Designing a minibinder for an Actinomycetes oxidoreductase C-terminal domain-containing protein

Our target is an oxidoreductase C-terminal domain-containing protein from Actinomycetes, possibly just one domain of it: MPWFWSDQFDLKLQIAGLWTGHDYYVVRGVPERESFSVLYYRDDDLMAVASVNAPSDYMVVRKALTQESTIRAEDARDVSVSLRELIRPLPGNVRRRRRRP

We start from this 91-residue minibinder: QSAEDYLYIAEAQHGGLSVQIFVLRKSGKNRRRVERALDRMLDWAREEVRRGNDDVEELARRFGEYEREIRRLAKEAGVRVIFIVDLSLYQ

Here is the predicted structure of the unmutated complex.
């Protein structure tokens, strides 16, 4: 149940998941135009999203988090591909322990 | 030329409090004062974690002091600042 403060009422901020414990993030979109998402990862597992004026990204990540699915970090930067097309089932028993470079 | 050129993310976690702050470079070049003030707040937050400080009222008061200063600087600089605070770990 995140709570937030903003100086600007005209931004649509939507958050899904919990970013606590992430070890890196990916920015998708155009921050200069105030339309972007930050996708949070731990051990290459997608944990959360914070979207600014990007409701479709928010909805896709929220769905992936509830369905034991993920979106690969390296794919998420490419806005020419809808996040919906990038959803993958979570990997099996393979554990990832490395930090991203 | 990249998204990182226009977005600065300041973040801190302490106990059940998690904070992220997005600084958007919408209106110009004067964001450095805001970023330095954010860095000071983050340094404070990291030190409180290292000390194991669990005085939630003191931490909230000190966070409020930092927030008020950062909002003042952001207004003067024409920089948009978004504070994202998650208190779910305290609930």
């Amino acid at each position: 149940m995140p709570w937030f403060w903003s100086d600007q009422f005209d931004l649509k901020l939507q958050i899904a998941g919990l970013w606590t414990g992430h070890d890196y993030y990916v920015v998708r979109g155009v921050p200069e135009r105030e339309s972007f998402s930050v996708l949070y990862y731990r051990d290459d597992d997608l944990m959360a999203v914070a979207s600014v004026n990007a409701p479709s990204d928010y909805m896709v990540v929220r769905k992936a988090l509830t369905q034991e699915s993920t979106i690969r970090a390296e794919d998420a930067r490419d806005v020419s591909v809808s996040l919906r097309e990038l959803i993958r089932p979570l990997p099996g028993n393979v554990r990832r322990r490395r930090r991203r470079p | 030329q990249s998204a990182e050129d226009y977005l600065y993310i300041a973040e801190a976690q302490h106990g059940g409090l998690s904070v992220q702050i997005f600084v958007l470079r919408k209106s110009g070049k004067n964001r450095r004062r805001v970023e330095r003030a954010l860095d000071r707040m983050l340094d404070w937050a990291r030190e409180e974690v290292r000390r194991g400080n669990d005085d939630v009222e003191e931490l909230a008061r000190r966070f409020g002091e930092y927030e008020r200063e950062i909002r003042r600087l952001a207004k003067e600089a024409g920089v948009r600042v978004i504070f994202i605070v998650d208190l779910s770990l305290y609930q």

The site combines hydrophobic strand residues of the target, including Leu13, Phe36, Val38 and Val52, with loops bearing Trp19, His22 and the acidic Asp7, Asp10 and Glu34. The binder lays three strands across it, and the third pairs backbone to backbone with the target's Trp3 and Trp5.

All the structures and binding effects here come from prediction, not measurement. We compare each candidate with the parent sequence, meaning the best design up to that point.

1. It would seem that Arg80Leu leaves predicted affinity for the target lower. Arg80, on the binder's third strand, forms salt bridges with the target's Asp10 and Glu34, hydrogen-bonds to its Gln8 and lies against its Leu11. With leucine, the binder cannot be placed reliably. The likely reason is that this acidic patch suits a long, positive side chain.

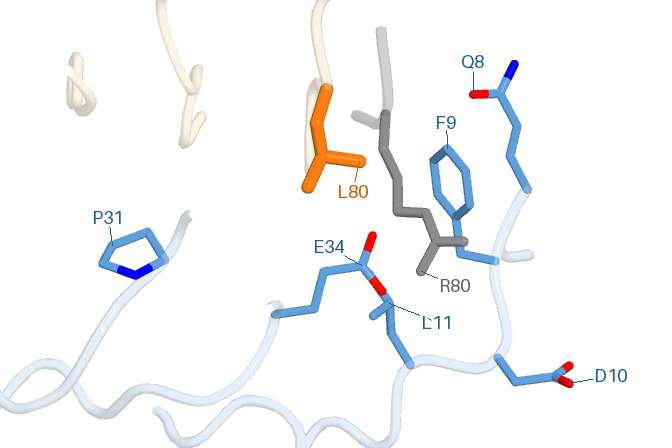
Arg80Leu, with the old side chain in gray, the new one in orange, and target residues including Gln8, Asp10, Leu11 and Glu34 in blue. Each close-up shows one of several predicted models, with close polar atoms joined by dashes; only those that persist from model to model count as bonds in the text.

2. There is reason to expect that Glu48Gln makes binding neither stronger nor weaker. Neither residue keeps up a contact with the target from this spot on the binder's first helix, so the charge probably matters little. We keep Glu48.

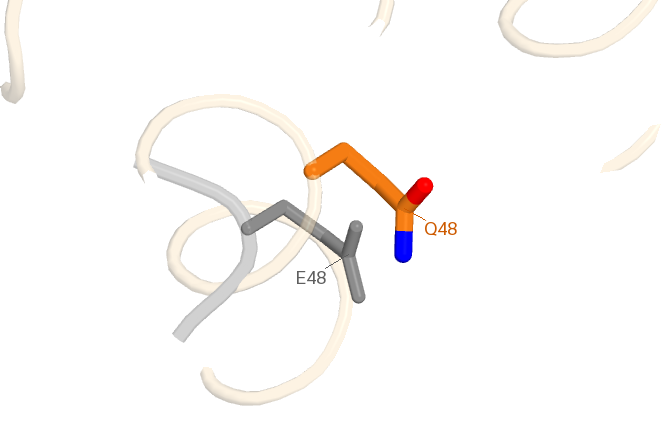
Glu48Gln, with no target residue close enough to draw.

3. For predicted binding, Val85Ile is neutral. Val85, on the binder's third strand, shares a backbone hydrogen bond with the target's Trp3 and rests against its Trp5. Isoleucine touches both tryptophans, but the hydrogen bond no longer appears. The added hydrophobic contact may offset that loss, and the parent sequence retains valine.

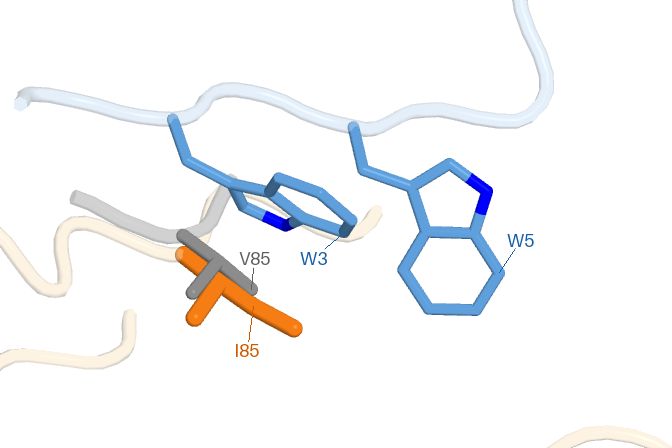
Val85Ile beside the target's Trp3 and Trp5.

4. Gly15Pro would seem to leave computed affinity higher. This binder loop position has no lasting target contact before or after. Elsewhere, the binder's Gln13 gains a hydrogen bond to the backbone of target His22, while its Ile9 loses touch with target Val38. Proline restricts a backbone that glycine leaves flexible, so it may steady the loop and help position Gln13. We carry Pro15 forward.

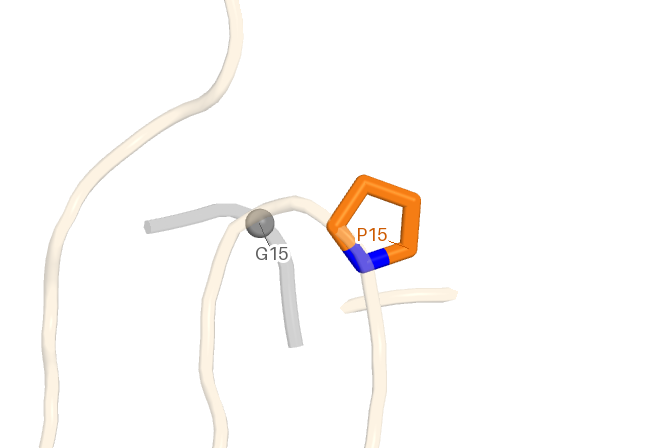
Gly15Pro, with no target residue within drawing range.

5. We can expect Leu24Lys to make binding much weaker. Leu24, on the binder's second strand, sits against the target's Glu34 and Phe36, and with lysine no dependable complex emerges. Although a nearby glutamate might seem to invite a positive charge, covering the phenylalanine ring with a hydrophobic group probably matters more.

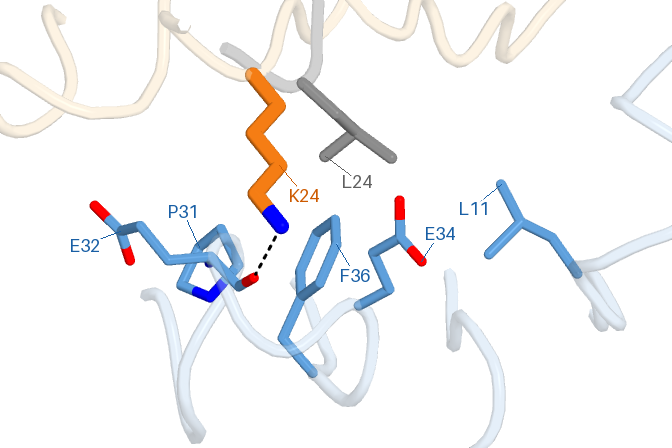
Leu24Lys among target residues including Glu34 and Phe36.

6. For modelled binding, Phe22Asp is severely detrimental. Phe22 reaches from the binder's second strand into the target's Phe36, Val38, Ala50 and Val52. The aspartate version has no convincing bound arrangement, presumably because it removes a large nonpolar surface and puts a charge where shedding water is costly.

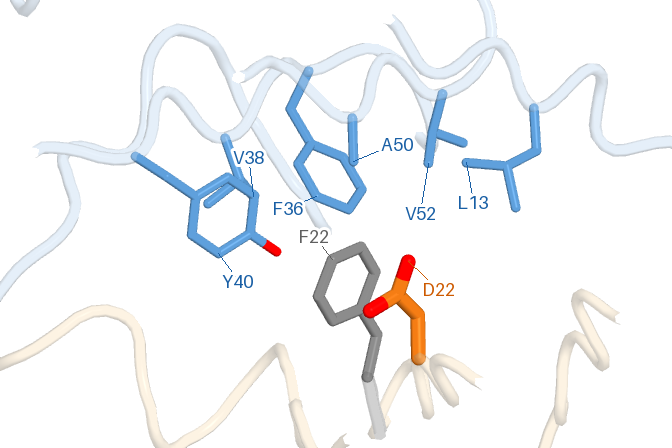
Phe22Asp facing target residues including Phe36, Val38, Ala50 and Val52.

7. Together, Ile9Leu, Gln20Glu and Arg71Glu appear to leave predicted affinity far lower. In the parent sequence, Ile9 touches target Tyr25, Arg71 touches target Trp5, and Gln20 lies against target Trp19 and Tyr40, hydrogen-bonding to the latter. Afterward the binder's placement is uncertain. New negative charges may suit these aromatic surroundings poorly, but we cannot single out one change.

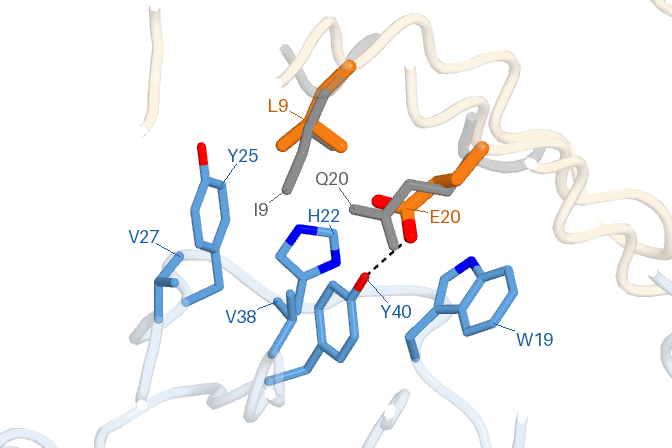
Gln20Glu and Ile9Leu near the target's Trp19, Tyr25 and Tyr40.

8. There is reason to expect that Ala3Val with Gln20Lys makes binding much weaker. Ala3, in a binder loop, touches the target's Pro31, while second-strand Gln20 meets the target's Trp19 and Tyr40. This candidate yields no trustworthy complex either. Position 20 may prefer a neutral amide to either charge, although neither charge is tested alone.

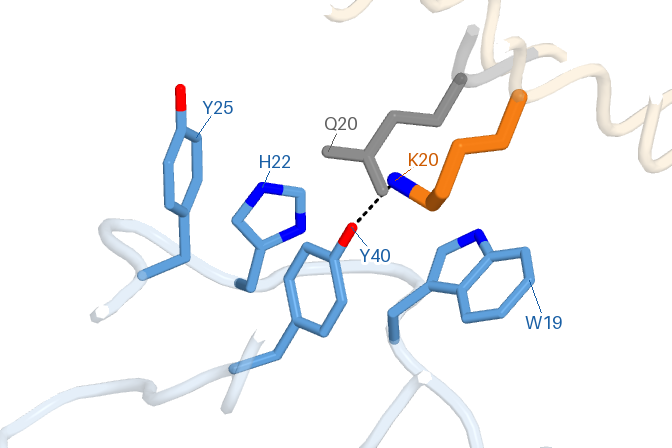
Gln20Lys with the target's Trp19, His22, Tyr25 and Tyr40.

9. For computed binding, Arg80Ser with Leu87Ile is strongly detrimental. The binder's Arg80 pairs with target Asp10 and Glu34, and its loop residue Leu87 leans on target Trp3. The altered binder cannot be positioned with confidence. Losing the salt bridges is a plausible cause, as with Arg80Leu, though Leu87Ile may contribute.

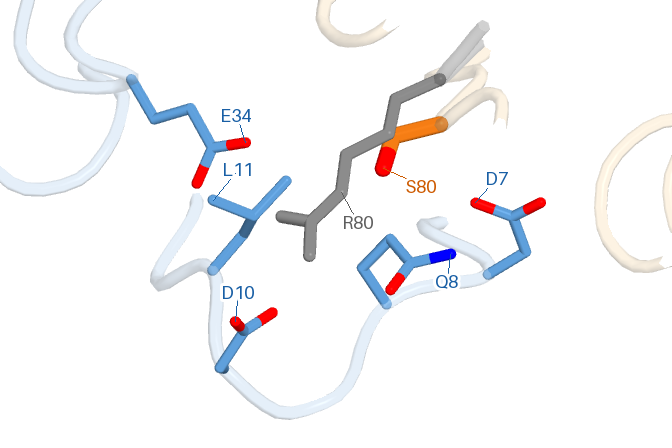
Arg80Ser near the target's Asp10, Leu11 and Glu34.

10. It would seem that Tyr6Phe leaves modelled affinity lower. Either ring, in this binder loop, rests against the target's Pro31 and Glu32, and the binder's Ile9 even regains its contact with target Val38. Tyrosine's hydroxyl appears useful, but the contacts do not tell us why.

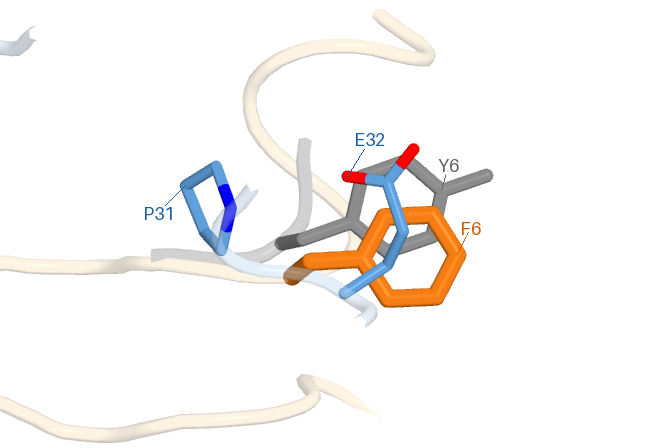
Tyr6Phe beside the target's Pro31 and Glu32.

11. We can expect Leu38Ile with Val79Met to make binding stronger. Position 38, in the binder's first helix, has no regular target contact with either side chain. Val79, in the loop before the third strand, only grazes the target's Asp7, and methionine holds no steady contact. The interface therefore explains neither the gain nor which change supplies it. Both join the parent sequence.

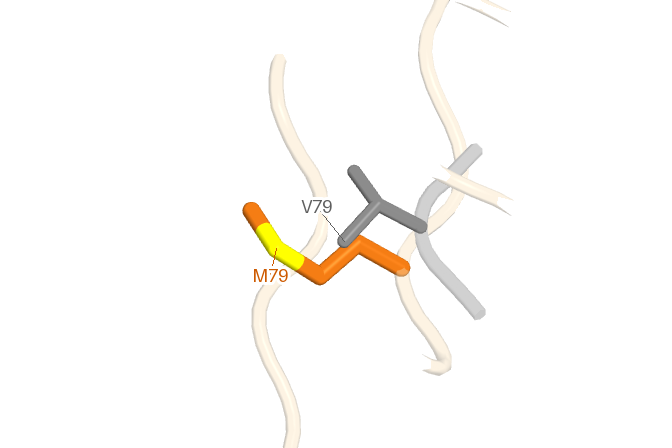
Val79Met, with no target residue near enough to show.

12. For predicted binding, Val81Pro with Val85Ile is highly detrimental. On the binder's third strand, position 81 loses a faint contact with target Asp7, and position 85 exchanges its backbone hydrogen bond to target Trp3 for contact with target Phe4. Val85Ile alone is neutral in an earlier parent sequence, so suspicion falls on proline, which lacks a backbone amide hydrogen and fits strands poorly.

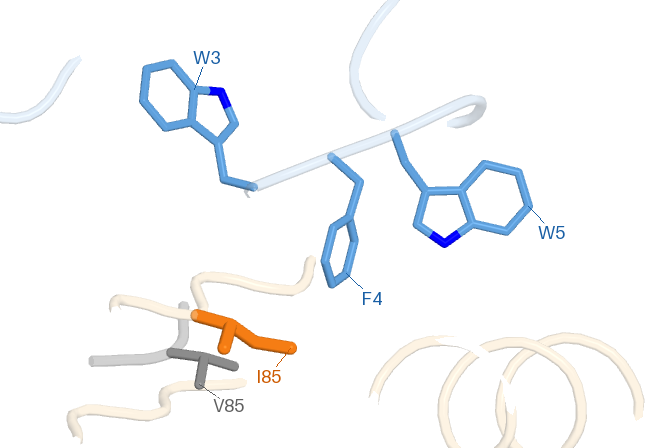
Val85Ile alongside the target's Trp3, Phe4 and Trp5.

13. Glu35Asp, Glu76Lys and Val81Pro together seem to leave computed affinity far lower. The binder's helical positions 35 and 76 have no persistent target contact before or after. Proline again gives up the light touch on target Asp7, and the binder's Asp86 loses contact with target Thr20. A distorted third strand would fit, though the helix changes could also matter.

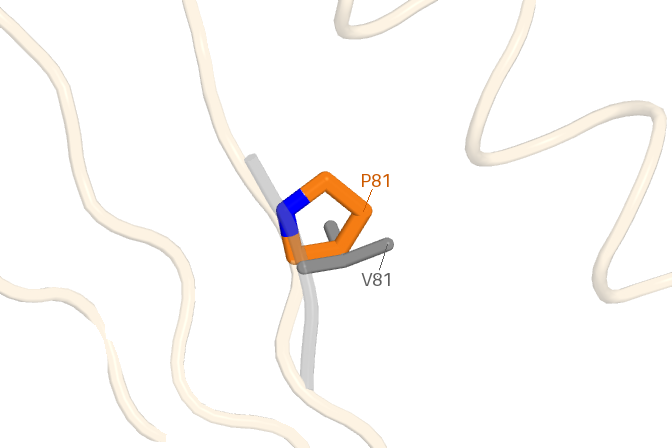
Val81Pro, with no target residue close enough to include.

14. There is reason to expect that Val49Ala with Lys75Ala makes binding neither stronger nor weaker. These side chains, on the binder's first and second helices, have no steady target contacts to lose, and the alanines add none. The parent sequence stays as it is.

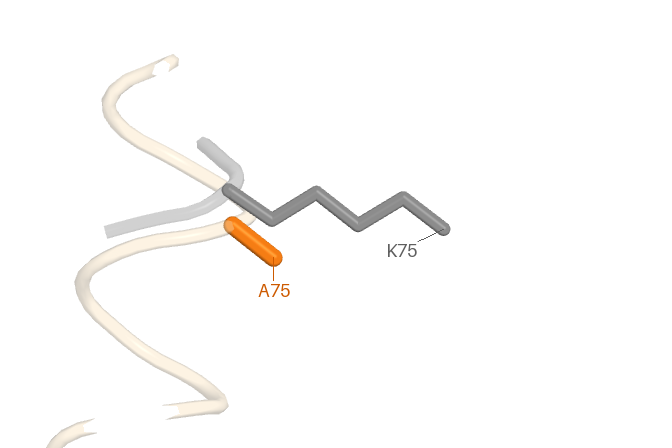
Lys75Ala, with the target's residues too distant to draw.

15. For modelled binding, Val81Pro alone is severely detrimental. Beyond the faint contact with target Asp7, the binder loses Gln13's contact with target His22, including the hydrogen bond to its backbone, and Phe22's contact with target Val52. Proline is thus sufficient for a large predicted loss. Effects on the other strands suggest that it disturbs how the whole sheet sits.

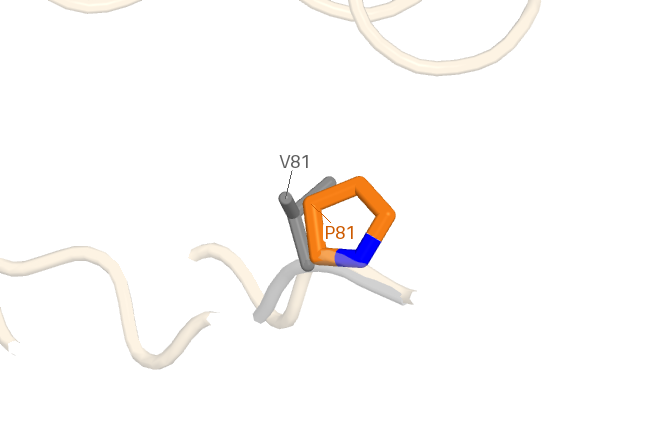
Val81Pro, with no target residue in drawing range.

16. It would seem that Arg33Glu, Trp44Phe and Lys75Ala leave predicted affinity higher. Positions 33 and 44 lie in the binder's first helix and 75 in its second, all without sustained target contact before or after. An effect on the binder's own fold is possible, but the contacts offer no explanation, and no single change can take the credit. We carry all three forward.

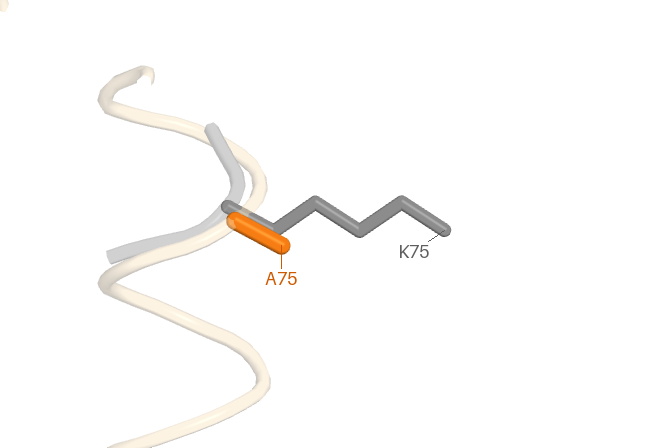
Lys75Ala, with no target residue near enough to appear.

17. We can expect Glu11Lys to make binding much weaker. Glu11, on the binder's first strand, hydrogen-bonds to target His22, and lysine also bonds to that residue while lying against it. However, the binder's Gln13 loses its contact with His22 and its bond to that backbone, touching target Trp19 instead, and the binder's Asp86 parts from target Thr20. The longer, oppositely charged side chain may be displacing its neighbor Gln13.

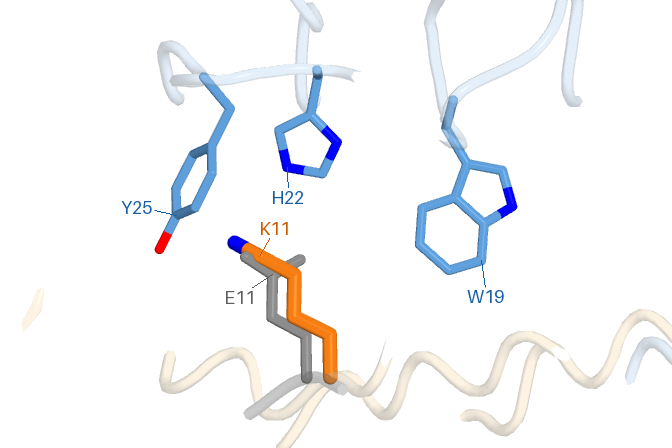
Glu11Lys near the target's Trp19, His22 and Tyr25.

18. For computed binding, the combination of Val19Ala, Val81Leu and Ile82Leu is strongly detrimental. Binder position 19 just brushes target Trp19 either way, and position 81 loses its marginal contact with target Asp7. Third-strand Ile82 meets the target's Leu11, Leu13 and Val52, whereas leucine reaches only Leu13. All three changes also remove beta-branched residues, which favor strands, so poorer fit and a less stable sheet could both contribute.

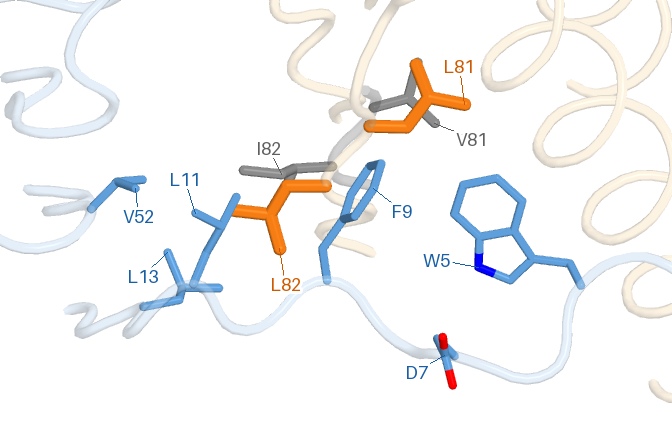
Ile82Leu and Val81Leu with target residues including Asp7, Leu11, Leu13 and Val52.

The best design overall is candidate 16: QSAEDYLYIAEAQHPGLSVQIFVLRKSGKNRREVERAIDRMLDFAREEVRRGNDDVEELARRFGEYEREIRRLAAEAGMRVIFIVDLSLYQ

It carries Gly15Pro, Arg33Glu, Leu38Ile, Trp44Phe, Lys75Ala and Val79Met. It is predicted to bind far better than the starting design, with a confidently modelled interface, yet none of these new side chains steadily touches the target.

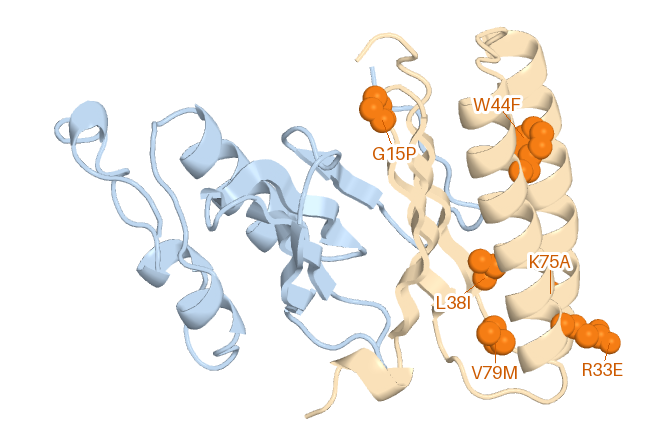
The whole final complex, with the target in pale blue, the binder in pale orange and the side chains that differ from the start as orange spheres.

So what does this target want from a binder? The predictions favor a sheet with a hydrophobic center: an aromatic Phe22 over the target's Phe36, Val38, Ala50 and Val52, and a nonpolar Leu24 beside it. The binder's Ile82 and Ile84 extend that surface, while its Phe83 and Val85 pair with the backbone of target Trp5 and Trp3.

Around that center, they favor a positive Arg80 for the target's Asp10 and Glu34, Glu11 and Gln13 for hydrogen bonds at its His22, a neutral Gln20 against its Trp19 and Tyr40, and Tyr6 by its Pro31 and Glu32. The preferences for Gln20 and Ile82 rest on combined changes, and the roles of Gln13, Phe83 and Ile84 on contacts alone.

Away from direct contact, the predictions favor proline at binder loop position 15, along with the retained groups of helix and loop changes. They argue against proline at strand position 81, charges in the hydrophobic center, reversing the charge of the binder's Glu11, and giving up its Arg80 or the hydroxyl of its Tyr6.